# Designing a minibinder against DinB

The target is the damage-inducible protein DinB from Bacteroidota, possibly a single domain of it.

Target sequence: MHLQNLTTRFIRYNLWANERLASWLMTVDRNILYEKTGSSFGTIDRTLQHMLSAQIYWLTLFTKGQITEFSQPIRENAVDQIIADLIISSQQLIDGLSVLNEQQLTERIKVSDSTQSRYEYILHIVNHGSYHRGQVVTMCRALGITGEIPVTDYDAYLWWIENM

Starting binder sequence: MSEKEQQRELDDRFLEALRRFAASGDPGEKERLRAEMIRILEEFERRFPKAKGPANVMRAVIERYVLRQ

All structures and binding effects described here are computed predictions, and none has been measured.

## The binder's first and third helices

What does changing lysine 4 to arginine, in helix 1 of the binder, do?

This mutant is predicted to bind worse than the starting design. The substitution keeps the positive charge, but neither version can be placed reliably on the target, so contacts cannot explain the loss. The starting design remains the baseline, the design from which each mutant is made until a better one replaces it.

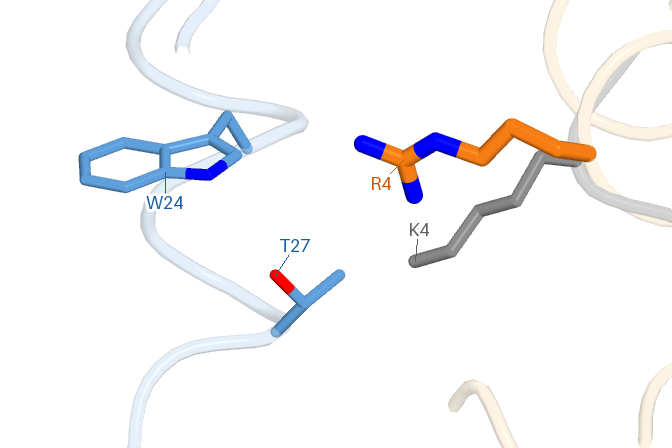
Lysine 4 to arginine near target Trp24 and Thr27, with the old binder laid onto the new pose, the old side chain in gray, the new one in orange and target residues in blue. These views use one predicted model apiece and draw its polar contacts as dashes; the text goes by what most predictions agree on, which may be fewer bonds.

How does the binder fare with leucine 18 to glutamine in helix 1 and proline 54 to histidine in helix 3?

The predicted effect is negative, and the pair is dropped. Both substitutions replace nonpolar side chains with more polar ones, though without a dependable model of the complex, neither can be tied to a contact.

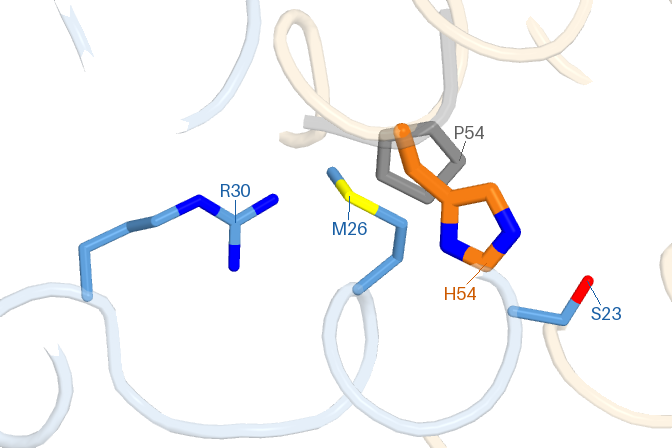
Proline 54 to histidine, with target Ser23, Met26 and Arg30.

What follows from alanine 22 to leucine in helix 1, with glycine 53 to serine and arginine 64 to asparagine in helix 3?

Together they are predicted to weaken binding, so the baseline stands. The mutant gains bulk and loses a positive charge, but where it sits on the target is still uncertain.

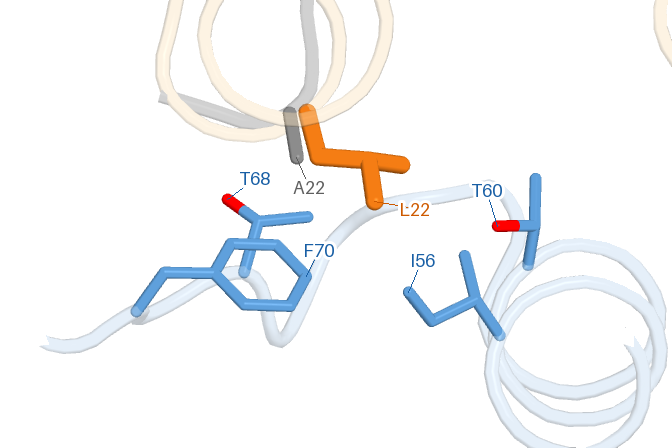
Alanine 22 to leucine, with the old binder laid onto the new pose, beside target Ile56, Thr60, Thr68 and Phe70.

## Along helix 3

What happens when helix 3 takes asparagine 56 to aspartate and tyrosine 65 to asparagine?

The mutant is predicted to bind worse and is set aside. It adds a negative charge and gives up an aromatic ring, and no trustworthy pose shows which change matters.

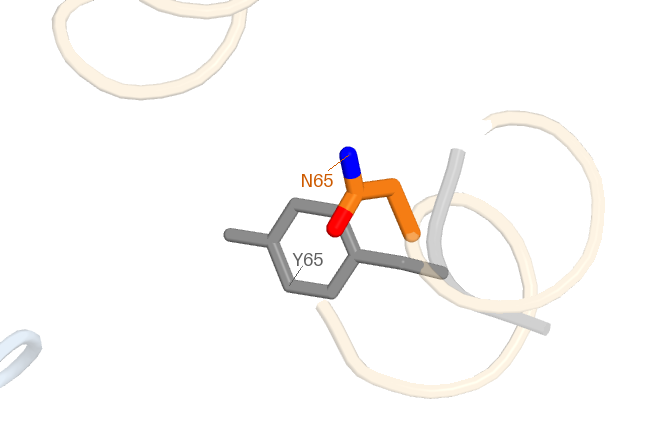
Tyrosine 65 to asparagine, with the old binder laid onto the new pose and no target residue near enough to draw.

How do valine 57 to methionine and arginine 64 to tyrosine, in the same helix, affect the binder?

Predicted binding is about the same, and the baseline is retained. Both new side chains offer nonpolar surface, yet the binder still finds no well-defined place on the target.

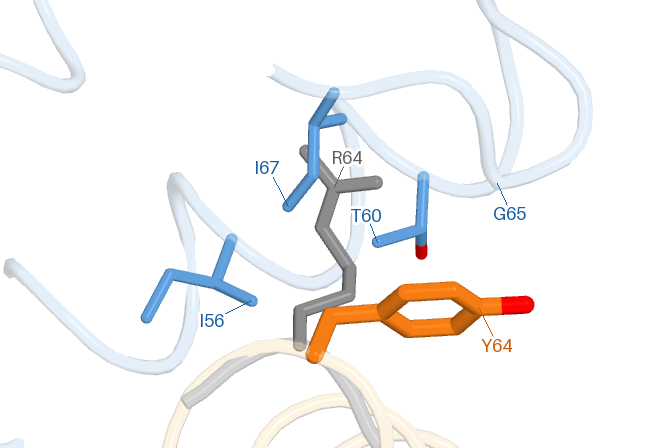
Arginine 64 to tyrosine, with the old binder laid onto the new pose, near target Ile56, Thr60, Gly65 and Ile67.

And arginine 64 to threonine on its own?

Here the predicted effect is negative, so the binder keeps Arg64. Threonine is short, uncharged and less suited to a helix than arginine. Any of these differences might contribute, but there are no reliable contacts to decide among them.

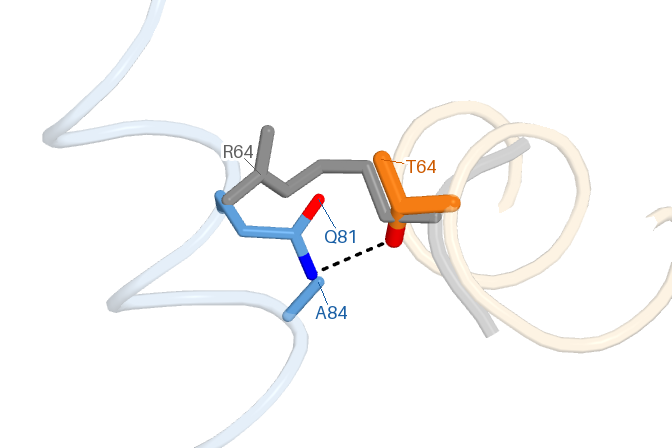
Arginine 64 to threonine, with the old binder laid onto the new pose, beside target Gln81 and Ala84.

What about the neighboring substitution, tyrosine 65 to glutamate?

It is predicted to weaken binding and is not kept. The pose remains unresolved. Since both mutants lacking the binder's Tyr65 fare worse, its ring may be useful, although only this one tests the position alone.

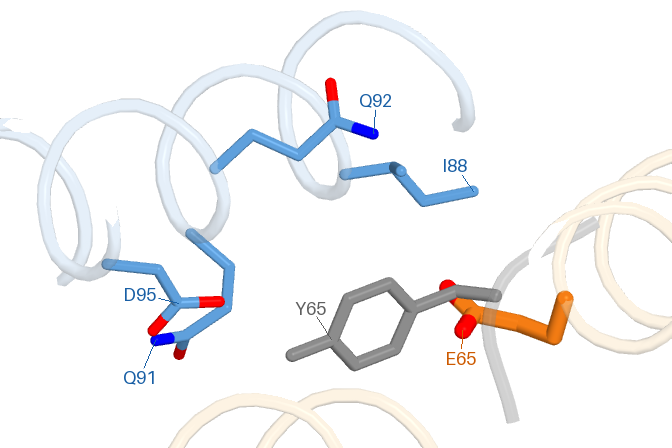
Tyrosine 65 to glutamate, with target Ile88, Gln91, Gln92 and Asp95.

## The surface shared by helices 1 and 3

What comes of arginine 8 to histidine and aspartate 11 to phenylalanine in helix 1, plus valine 61 to tyrosine in helix 3?

This combination is predicted to bind worse, leaving the baseline unchanged. The added rings do not settle the binder onto the target, and their separate effects cannot be untangled.

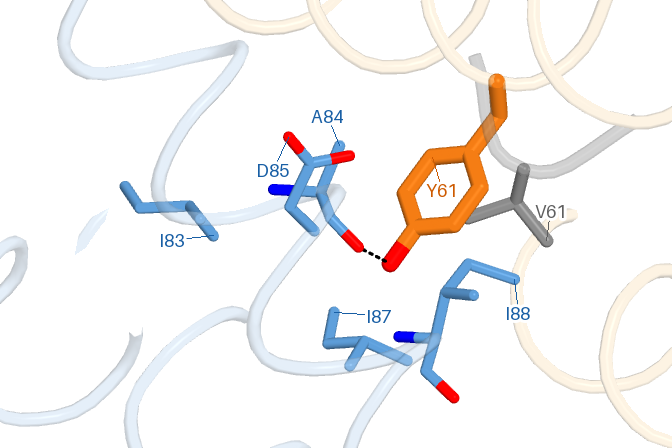
Valine 61 to tyrosine, with target Ile83, Ala84, Asp85, Ile87 and Ile88.

How does the binder respond to leucine 15 to glycine, alanine 35 to glutamate and glycine 53 to proline, in helices 1, 2 and 3 respectively?

The predicted effect is roughly neutral, and none is adopted. Glycine and proline can both disturb helices, but the baseline has no settled pose to lose, so the result says little about what a formed interface would tolerate.

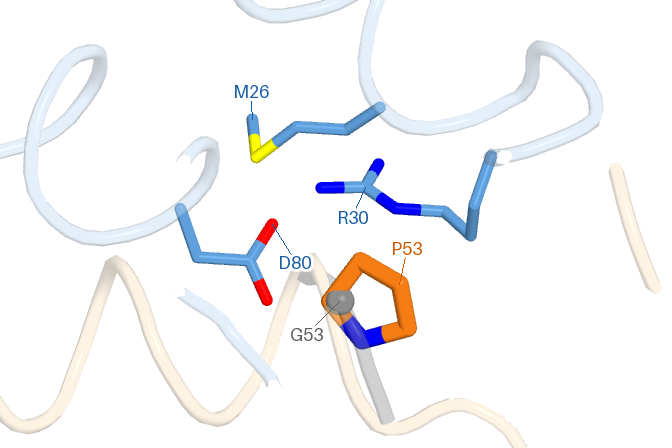
Glycine 53 to proline, with target Met26, Arg30 and Asp80.

What is the effect of leucine 15 to alanine with leucine 18 to methionine, both in helix 1?

The pair is predicted to weaken binding, and both leucines stay. Lost nonpolar surface at position 15 is one possible cause, but the placement is too uncertain to confirm it.

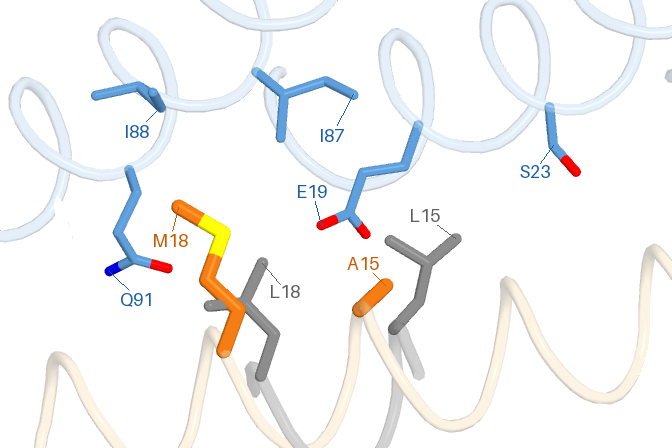
Leucine 18 to methionine and leucine 15 to alanine, with target Glu19, Ser23, Ile87, Ile88 and Gln91.

What happens with alanine 23 to glutamate in helix 1 and valine 61 to isoleucine in helix 3?

The mutant is predicted to bind far better and becomes the baseline. The binder now has a well-defined pose, in which its Glu23 forms a salt bridge with target Arg12 and its Ile61 rests against target Ala84, Ile87 and Ile88.

Isoleucine is one carbon larger than valine and plausibly fills this nonpolar patch more fully, while glutamate supplies a complementary charge that alanine lacks. Because the substitutions arrive together, neither can take the credit alone.

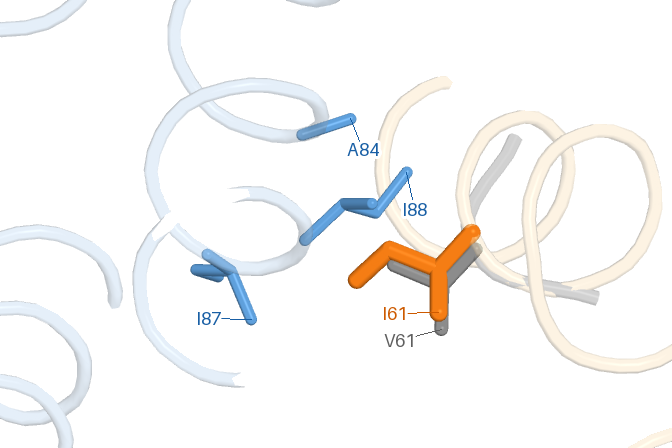
Valine 61 to isoleucine, with target Ala84, Ile87 and Ile88.

On this baseline, what does glycine 53 to glutamate do in helix 3?

Its predicted effect is strongly negative, so glycine stays. The binder's Gly53 only grazes target Arg30 and Asp80, and with glutamate there the defined pose disappears. Pairing with Arg30 might look attractive, but a long acidic side chain may instead be crowded here or repelled by Asp80.

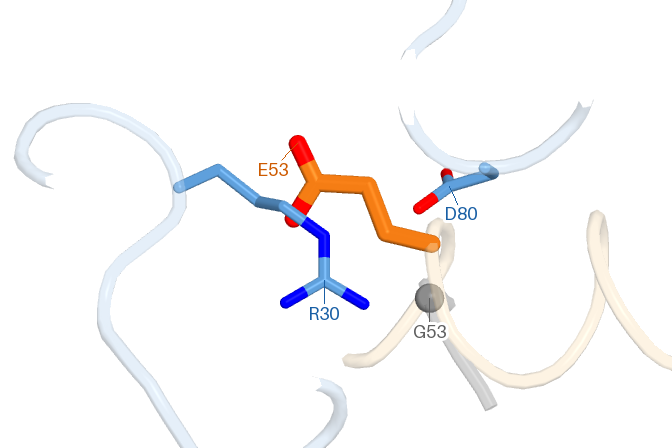
Glycine 53 to glutamate, with target Arg30 and Asp80.

## Around target Ser23 to Thr27

How does aspartate 11 to leucine, in helix 1, change things?

It is predicted to strengthen binding greatly and is carried forward. The binder's Asp11 makes only glancing contact with target Met26, whereas Leu11 nestles against it. Nearby, binder Arg8 comes to lie against target Trp24, and binder Asp12 gains a hydrogen bond to target Ser23.

This substitution is made alone, so the gain belongs to it. A likely reason is that methionine's nonpolar side chain suits leucine better than a carboxylate, which is costly to remove from water. The earlier phenylalanine at this position came with other changes on an unsettled baseline, so it leaves open whether a ring could serve.

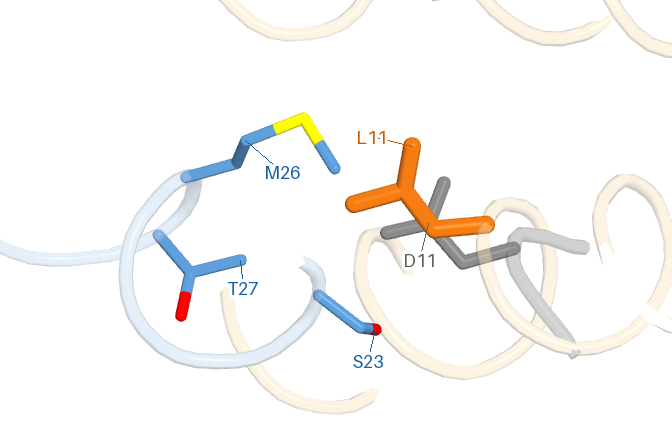
Aspartate 11 to leucine, with target Ser23, Met26 and Thr27.

What results from arginine 8 to phenylalanine and alanine 22 to tyrosine in helix 1, with alanine 60 to phenylalanine in helix 3?

The mutant is predicted to bind worse and is discarded, even though each ring finds a partner. Phe8 keeps the contact with target Trp24 and adds Thr27, while Tyr22 keeps target Gln91 and adds Ile88. Phe60 presses against target Gln81 and Ala84, where alanine only brushes Ala84 and Ile88. Binder Leu18 also reaches target Ile88, and binder Tyr65 meets target Phe70 and hydrogen bonds to target Asp85.

In exchange, hydrogen bonds are lost from binder Lys4 to the backbone of target Thr27 and from binder Asp12 to target Ser23, and binder Ile61 parts from target Ile87. The added bulk may shift the binder away from contacts that are worth more than the new ones.

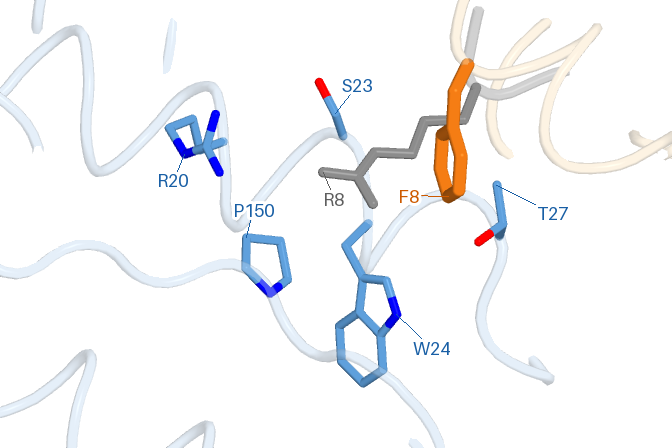
Arginine 8 to phenylalanine, with target Arg20, Ser23, Trp24, Thr27 and Pro150.

## The binding face and helix 2

What do asparagine 56 to lysine and isoleucine 61 to alanine do in helix 3?

They are predicted to weaken binding sharply, and the baseline holds. In the baseline, Asn56 lies against target Asp80 and hydrogen bonds to it, and Ile61 covers target Ala84, Ile87 and Ile88. The mutant can no longer be positioned with confidence. Alanine is probably too short for that patch, and lysine may not reproduce asparagine's geometry despite its favorable charge. Either substitution could be responsible.

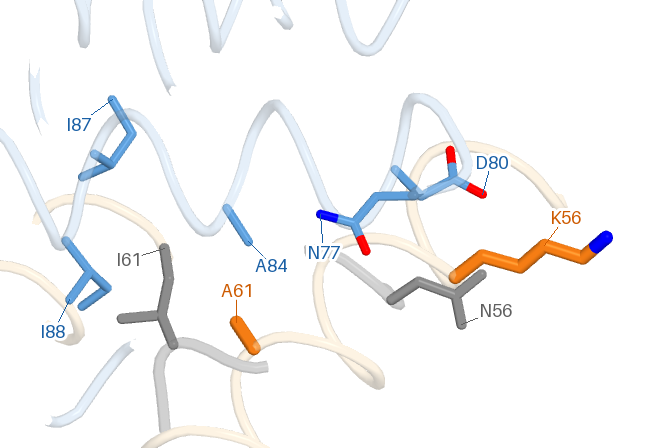
Isoleucine 61 to alanine and asparagine 56 to lysine, with target Asn77, Asp80, Ala84, Ile87 and Ile88.

How does the binder fare with isoleucine 38 to arginine and phenylalanine 44 to histidine in helix 2, plus alanine 60 to glycine in helix 3?

The predicted effect is positive, and all three join the baseline. Their own contacts do not explain why: positions 38 and 44 have no lasting contact with the target before or after, and Gly60 skims target Ala84 and Ile88 just as alanine does.

Elsewhere, binder Arg8 gains a hydrogen bond to target Ser23 and settles against Ser23 and Thr27, while binder Val57 loses contact with target Met26. This suggests a small change in how the helices sit, which cannot be assigned to any one substitution.

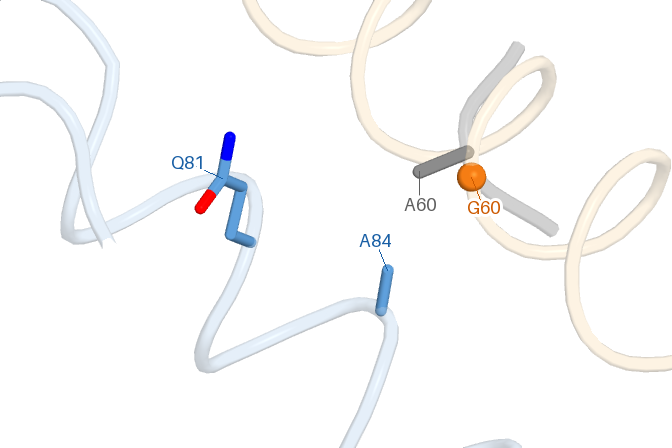
Alanine 60 to glycine, with target Gln81 and Ala84.

What follows from leucine 11 to aspartate in helix 1, histidine 44 to phenylalanine in helix 2 and glutamine 69 to asparagine in the binder's tail?

This mutant is predicted to bind far worse and is not adopted. Leu11 lies against target Ser23 and Met26, whereas Asp11 offers only a hydrogen bond to Ser23. Binder Arg8 also loses its hydrogen bond to target Ser23 and its packing against Trp24 and Thr27. Position 44 stays clear of the target, and position 69 loses a faint contact with target Asp95.

Losing leucine is probably the main cause, since the opposite substitution alone gives a large predicted gain, though the other changes may contribute.

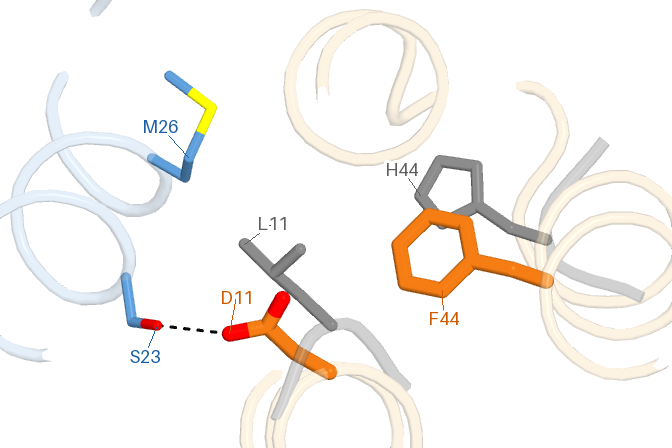
Leucine 11 to aspartate and histidine 44 to phenylalanine, with target Ser23 and Met26.

## The whole interface

The best design carries aspartate 11 to leucine, alanine 23 to glutamate, isoleucine 38 to arginine, phenylalanine 44 to histidine, alanine 60 to glycine and valine 61 to isoleucine. It is predicted to bind far better than the starting design, with a confidently modelled interface.

Final binder sequence: MSEKEQQRELLDRFLEALRRFAESGDPGEKERLRAEMRRILEEHERRFPKAKGPANVMRGIIERYVLRQ

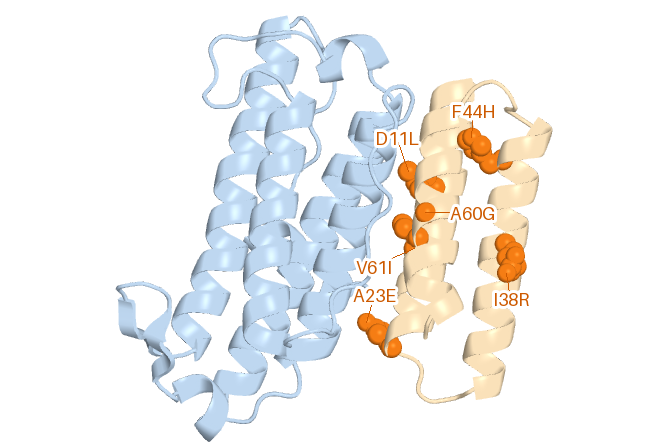
The final complex, with the target in pale blue, the binder in pale orange and the side chains that differ from the start as orange spheres.

The predictions favor a binder that presents helices 1 and 3, with medium-sized aliphatic side chains over the target's nonpolar patches. The clearest case is leucine at position 11 against target Met26. Isoleucine at position 61, against target Ala84, Ile87 and Ile88, is also favored, though it is never tested alone. Around them, binder Leu15 meets target Glu19 and Ile87, binder Pro54 meets target Met26, and binder Val57 meets target Asp80, Ile83 and Ala84.

The modelled interface also matches the target's polar groups. It has glutamate at position 23 for target Arg12, arginine at 64 for target Asp85, asparagine at 56 for target Asp80, and arginine at 8 and aspartate at 12 for target Ser23. Tyrosine at 65 combines packing against target Ile88, Gln91 and Gln92 with a hydrogen bond to Asp95.

Single substitutions argue against acidic side chains at binder positions 11, 53 and 65, and against threonine at 64. With less certainty, the predictions also disfavor shrinking Ile61 while replacing Asn56, and loading the binding face with several aromatic rings at once, even when each makes new contacts.